Changing a minibinder against a Bacteroidota acyltransferase domain protein

A single tryptophan stood out among the phenylalanines, leucines and other residues of the largely helical site considered here. The target was a phospholipid/glycerol acyltransferase domain-containing protein from Bacteroidota, possibly represented by just one domain, and the binder was a miniprotein of 65 residues.

Target sequence: MKSFSNFILRLIGWKITGQTELPEKCVICVAPHTSNWDLPLGLTVYSALGRKASFLIKKEWFFFPMNLIFKGLGGIPVDRSRKTSLTEQMSEIYAKRENFQLAITPEATRKLNAEWKKGFYFIALAANVPIVVAALDYGKKEADFKKILMPTGDVDADLEIIKACYKGVVAKHPQYFSL

Starting binder: QLLFDLLNGGNETEEERAKRFERIFLKTVREILNAEDEGGSGEEVFERKEMKIMMLIMIALKAEQ

Predicted structure:
Amino acid sequence: MKSFSNFILRLIGWKITGQTELPEKCVICVAPHTSNWDLPLGLTVYSALGRKASFLIKKEWFFFPMNLIFKGLGGIPVDRSRKTSLTEQMSEIYAKRENFQLAITPEATRKLNAEWKKGFYFIALAANVPIVVAALDYGKKEADFKKILMPTGDVDADLEIIKACYKGVVAKHPQYFSL
Amino acid sequence: QLLFDLLNGGNETEEERAKRFERIFLKTVREILNAEDEGGSGEEVFERKEMKIMMLIMIALKAEQ
């Protein structure tokens, strides 16, 4: 399993750094997200750690044959037009599983967006699991697991701490990333 | 075809399987990059090749699980 992932990381020159002993139940905050390459890169990194994460993917990407591949890799299709809250849906999964790690990008689009979505935070809060702060730094070519923290309920204070971890991180398309 | 090649390991050692995966992956990447595409601008052609390579990586990750 890890052999191919390590081969890819070596081929592209990427290293894994930071705190690599990660919880079995967590929300992984992944930023910056400015490129379609961020998904295959993140999956490769996590596979190299010998771990599996689930991820949210737009319903539009769930077409044959990609739906089988994404589902097998842990992809969970999302329809943002539905009324059922994503937080409730994910909380139910965390309650049913002994091991569940959900990777979420707080940025809504791969375009410049100064506003972060807070869904990942409230999912972690509702499920009572830690948040893993992970950075994909294309400048250093490092997947950096910068911090693990429990949400306190003070979303603004916790997000400030989380955003500070990304200071200086270089996105693949820096023009689309802001804090 | 890539999925078949990656899954067919029979009596290979773990090391031999890993090297076979690497060779097949690199060969397929070269085929994608060298393939002639019809239509669209050079940028659109390049984006399609990127998408194919991303899909290739995803397929390879799935096959190793």

Nothing was measured in a laboratory: structures and outcomes alike were computed by a predictive model. At each step, a script made one or more substitutions in the best binder so far, called the reference, and the variant was compared with it. The starting binder served as the first reference, although the model could not place it on the target with confidence.

Step 1 changed glutamate 22 to alanine in the binder's second helix, along with methionine 51 to phenylalanine and glutamate 64 to methionine in the third. Per the model, the combination probably lowered affinity. It removed two negative charges and added an aromatic ring, but neither binder had a reliable pose, so contacts could not explain the result.

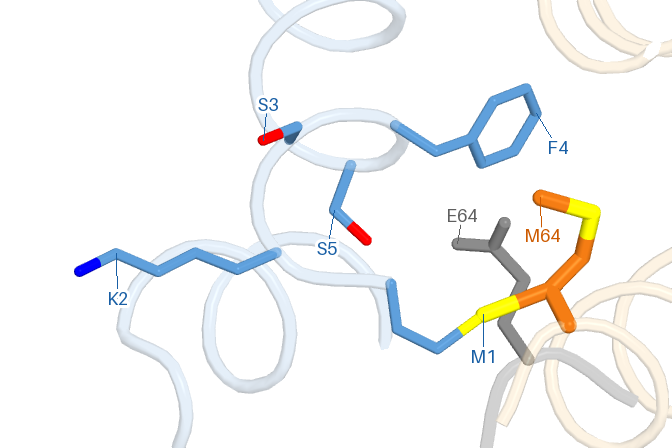
Glutamate 64 to methionine near target Met1, Lys2, Ser3, Phe4 and Ser5, with the old side chain gray, the new one orange and target residues blue. These views use one predicted model apiece and draw its polar contacts as dashes; the text follows the consensus of the predictions, so the two can differ.

Step 2 changed glutamate 50 to aspartate in the third helix, and the predicted consequence for complex formation was a loss. The charge stayed while the side chain shortened by one carbon. Reach may therefore have mattered, though there was no dependable pose to confirm it.

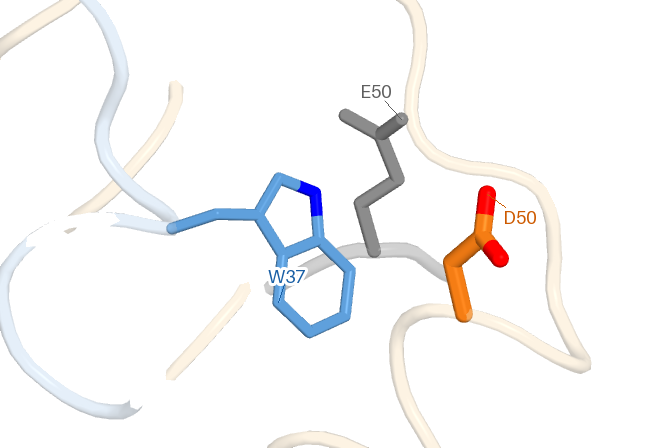
Glutamate 50 to aspartate, shown with target Trp37.

Step 3 introduced phenylalanine 25 to tyrosine in the second helix, producing a loss in modelled binding. An added hydroxyl can be costly to bury without a partner, but with the placement still uncertain, that was only a possible reason.

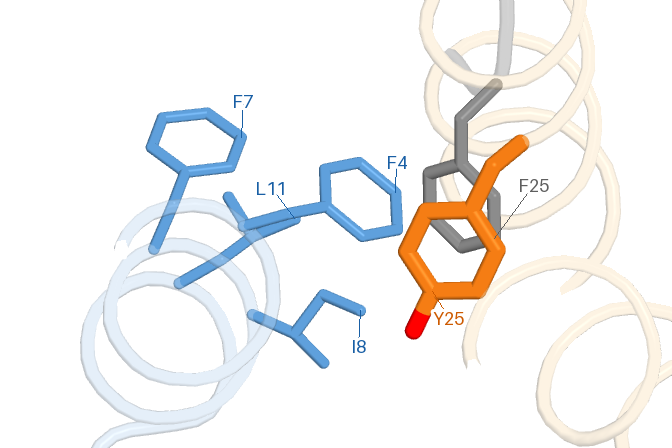
Phenylalanine 25 to tyrosine, shown with target Phe4, Phe7, Ile8 and Leu11.

Step 4 set glutamate 22 to serine against the reference, and its predicted binding was inferior. A long acidic side chain had become a short neutral one. Neither version settled on the target, so no particular contact could be blamed.

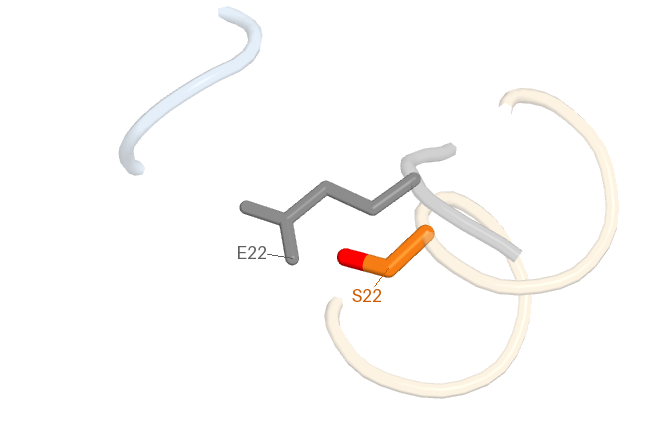
Glutamate 22 to serine, with the old binder laid onto the new pose and no target residue close enough to draw.

Step 5 assessed methionine 54 to glutamine in the third helix, and the computed verdict was that it made little difference. The side chain became polar at a similar length, and the pose stayed unresolved. The starting binder remained the reference.

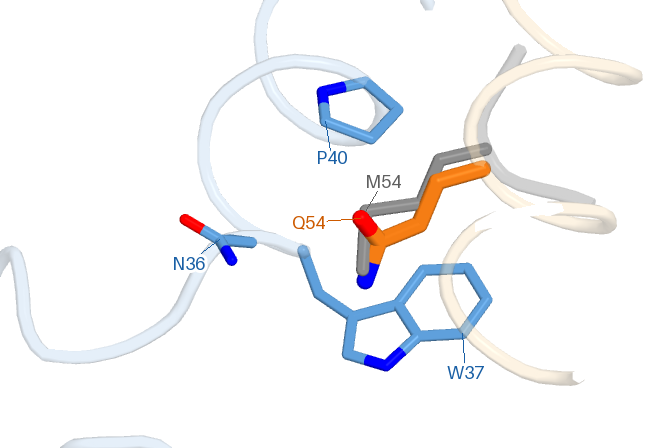
Methionine 54 to glutamine, shown with target Asn36, Trp37 and Pro40.

Step 6 combined isoleucine 53 to threonine, methionine 55 to proline and methionine 58 to lysine, and predicted affinity declined. The third helix lost hydrophobic surface and acquired a proline, which tends to break helices. Either could have hurt, but no trustworthy contacts were available to decide.

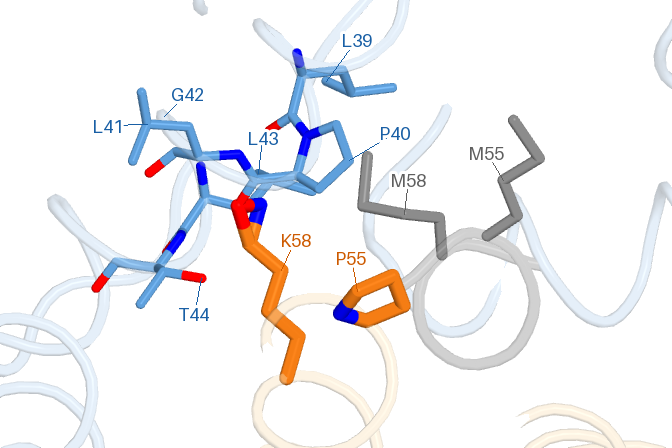
Methionine 58 to lysine and methionine 55 to proline near target Leu39 through Thr44, with the old binder laid onto the new pose.

Step 7 changed alanine 60 to phenylalanine in the third helix, which, per the model, probably boosted affinity. The binder now took up a confident pose, with the new ring resting against target Phe4. A large hydrophobic side chain presumably reached a surface that alanine's methyl group could not. This variant became the reference, and its contacts gave a basis for reading further substitutions.

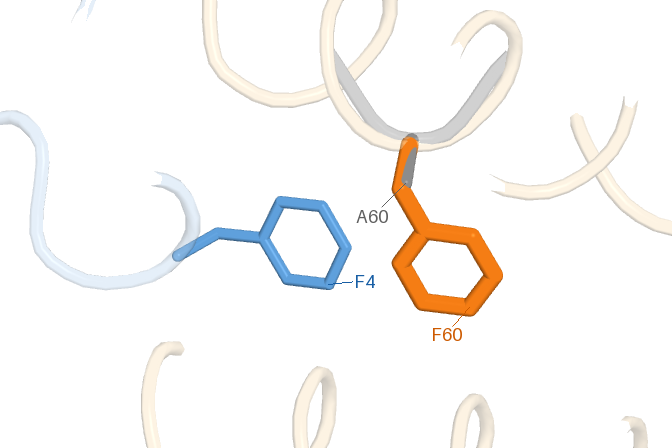
Alanine 60 to phenylalanine, shown with target Phe4.

Step 8 changed the neighboring leucine 61 to serine, and the predicted consequence was a large loss. The leucine had nestled against target Phe4, Leu43 and Thr44, spanning two helices. With serine, the model could no longer place the binder reliably, suggesting that a small polar group could not fill this greasy space.

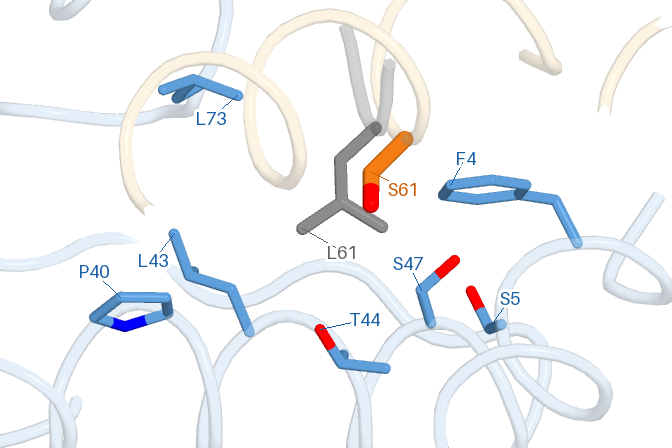
Leucine 61 to serine, shown with target residues including Phe4, Leu43 and Thr44.

Step 9 introduced glutamate 50 to methionine, producing a steep loss in modelled binding. Binder Glu50 had both lain against target Trp37 and formed a hydrogen bond with it, and without it the pose became uncertain. Methionine has comparable length but no carboxylate to accept a bond from the indole NH, which was the likely shortcoming.

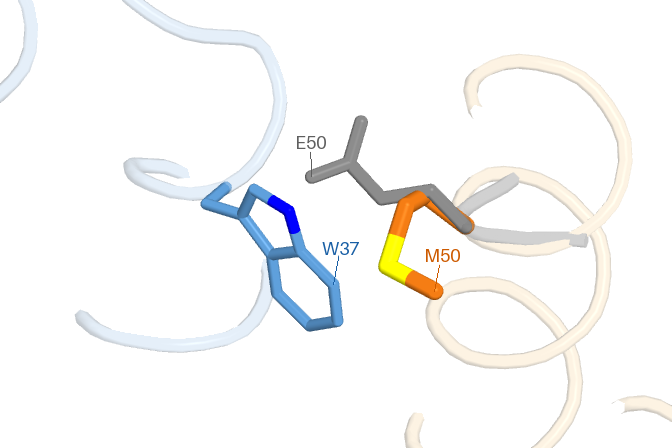
Glutamate 50 to methionine, shown with target Trp37.

Step 10 set glutamate 50 to tryptophan against the reference, and its predicted binding was far inferior. No dependable pose replaced the one in which Glu50 met target Trp37. An indole can donate a hydrogen bond but is a poor acceptor, so it probably could not take over the glutamate's role.

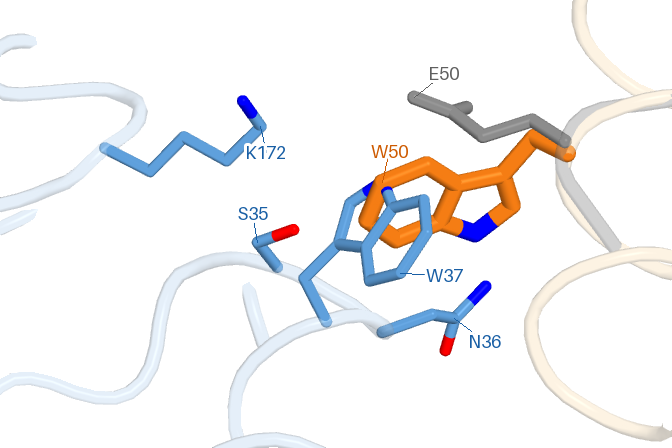
Glutamate 50 to tryptophan near target Ser35, Asn36, Trp37 and Lys172, with the variant laid onto the earlier pose.

Step 11 assessed leucine 26 to tyrosine together with glutamate 50 to alanine, and the computed verdict was strongly detrimental. Binder Leu26, in the second helix, had touched target Phe7, while Glu50 had bonded to target Trp37. The variant had no clear placement. Losing the glutamate might have been enough, so the tyrosine could not be judged separately.

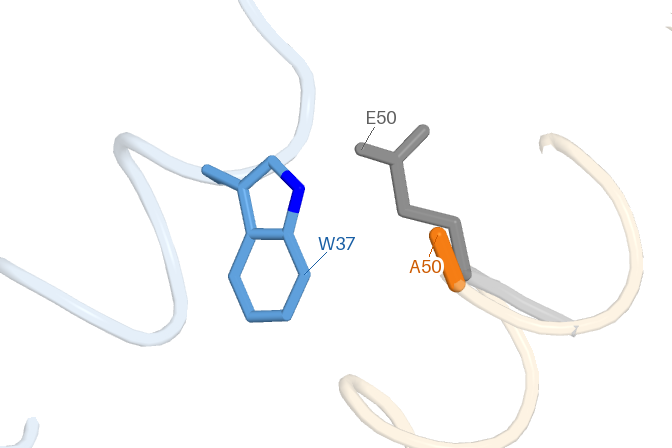
Glutamate 50 to alanine near target Trp37, with the variant laid onto the earlier pose.

Step 12 changed glutamate 50 to phenylalanine alone, and predicted affinity declined sharply. A phenyl ring might in principle stack on target Trp37, yet no reliable pose emerged. Hydrophobic contact apparently could not make up for the glutamate's hydrogen bond.

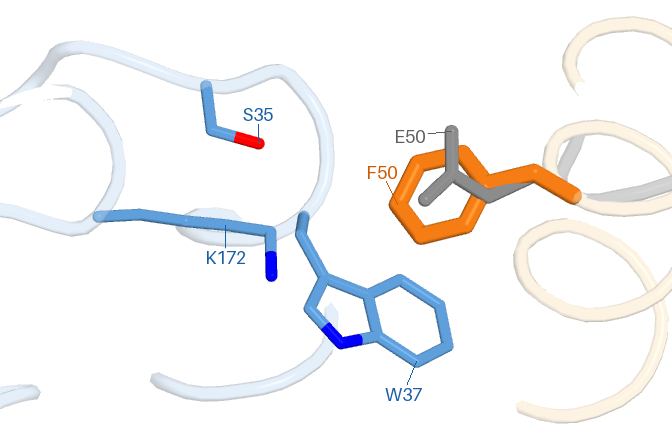
Glutamate 50 to phenylalanine, shown with target Ser35, Trp37 and Lys172.

Step 13 combined glutamate 50 to leucine, leucine 61 to isoleucine and glutamine 65 to histidine. Per the model, these probably lowered affinity a great deal. They removed the carboxylate beside target Trp37, reshaped the side chain against target Phe4, Leu43 and Thr44, and replaced a terminal residue that only grazed target Lys52, Gly72 and Leu73. The pose became uncertain, as with other replacements of Glu50, but the blame could not be divided.

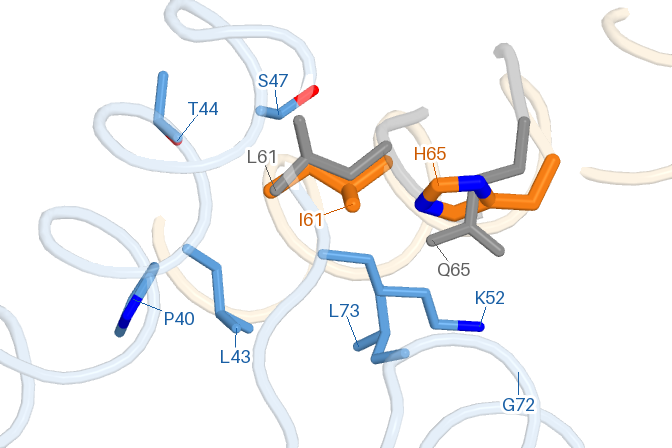
Leucine 61 to isoleucine and glutamine 65 to histidine, shown with target residues including Leu43, Thr44, Lys52, Gly72 and Leu73.

Step 14 paired phenylalanine 25 to lysine with leucine 26 to phenylalanine, and the predicted consequence was a large loss. Binder Phe25 had sat against target Phe4, Phe7 and Ile8, with Leu26 also on Phe7, and the variant could not be positioned with confidence. Putting a charge on that oily face was a plausible cause, although the bulkier residue at 26 may have contributed.

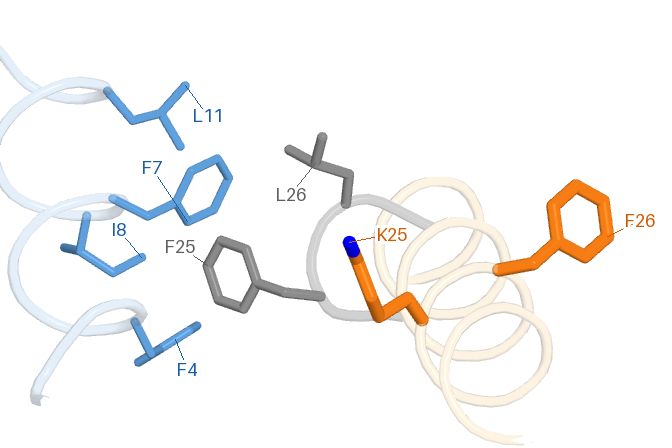
Phenylalanine 25 to lysine and leucine 26 to phenylalanine near target Phe4, Phe7, Ile8 and Leu11, with the variant laid onto the earlier pose.

Step 15 introduced phenylalanine 21 to tyrosine and lysine 62 to leucine, producing a gain in modelled binding. Both positions kept their partners: target Phe4 for binder residue 21 in the second helix, and target Gly72 and Leu73 for residue 62 in the third. Binder Gln65 also gained a hydrogen bond to target Lys52. Leucine may have suited its nonpolar surroundings better than lysine, but neither substitution was tested alone. Both were carried into the new reference.

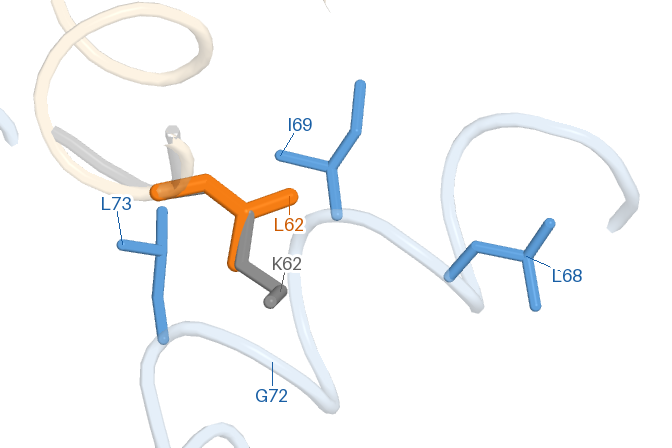
Lysine 62 to leucine, shown with target Leu68, Ile69, Gly72 and Leu73.

Step 16 set threonine 13 to asparagine plus glutamate 22 to tyrosine against that reference, and predicted binding was far inferior. Binder Thr13 lay in a loop with no lasting target contact, whereas Glu22 had leaned on target Phe7. The variant lost its defined pose. Position 22 was the likelier cause, given its place at the interface, though an effect of the loop could not be excluded.

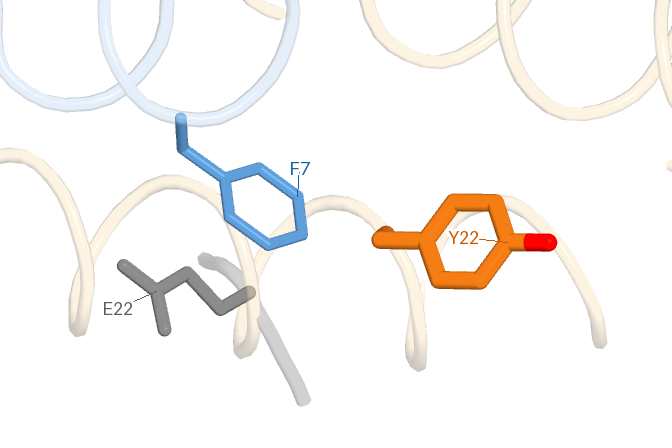
Glutamate 22 to tyrosine near target Phe7, with the variant laid onto the earlier pose.

Step 17 assessed aspartate 5 to glutamate, arginine 17 to lysine and phenylalanine 60 to methionine, and the computed verdict was beneficial. Binder position 5, in the first helix, had no steady target contact in either form. Lys17, in the second helix, touched target Met1, which the arginine had not consistently done, and Met60 kept the contact with target Phe4. Elsewhere, binder Phe25 reached target Leu11, and binder Met58 met target Leu39 and Pro40. The flexible methionine may have let the helices settle closer, but the credit belonged to the set, and all three were kept.

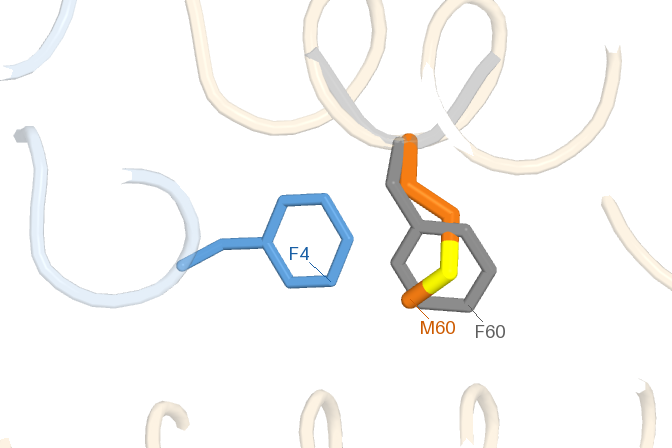
Phenylalanine 60 to methionine, shown with target Phe4.

Step 18 changed glutamine 1 to asparagine at the binder's N-terminus, and predicted affinity improved. Neither residue made a stable contact with the target, so the contacts did not explain the gain. The substitution was retained.

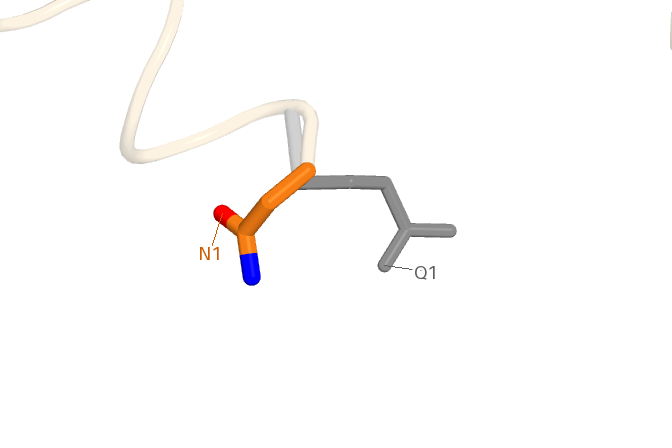
Glutamine 1 to asparagine, with no target residue close enough to draw.

That variant was the best overall, with a confidently modelled interface and far better predicted binding than the start. It carried Asn1, Glu5, Lys17, Tyr21, Met60 and Leu62.

Final binder: NLLFELLNGGNETEEEKAKRYERIFLKTVREILNAEDEGGSGEEVFERKEMKIMMLIMIMLLAEQ

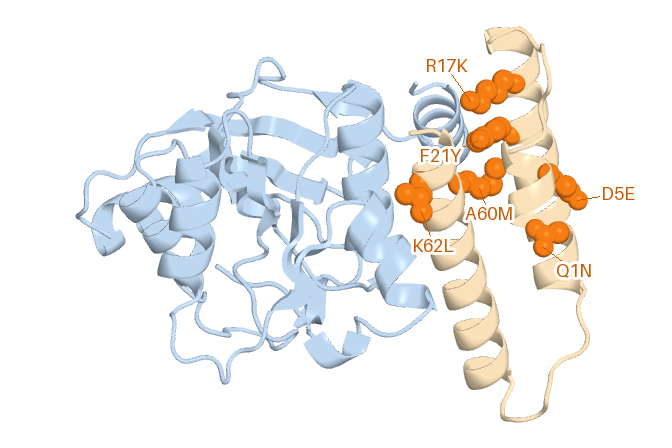
The whole final complex, with the target pale blue, the binder pale orange and side chains that differ from the start as orange spheres.

Taken together, the predictions favored a broad hydrophobic face formed by the binder's second and third helices. Target Phe4 was its hub, contacted by binder Tyr21, Phe25, Met60 and Leu61. Position 60 did better with a sizeable nonpolar side chain than with alanine, while the results supported keeping leucine at 61 and phenylalanine at 25. In the final model, binder Leu26 touched target Phe7, and the third helix extended the face: binder Ile53, Met54 and Ile57 against target Trp37, Met58 against target Leu39, Pro40, Leu43 and Leu73, Met55 against target Met66, Ile59 against target Ile69, and Leu62 against target Gly72 and Leu73. Most of these were not tested individually.

The predictions also favored particular polar residues. The clearest was binder Glu50, a long hydrogen-bond acceptor for target Trp37, where every replacement tried fared worse, alone or in combination. In the final model, binder Glu22 formed a salt bridge with target Arg10, Glu64 hydrogen-bonded to target Ser5 and the backbone of Ser3 and Phe4, and Gln65 bonded to target Lys52 and the backbone of Gly72. The changes to avoid, as far as the predictions went, were shortening Glu50 or making it hydrophobic, giving up Glu22, and putting more polar side chains at binder positions 25 and 61.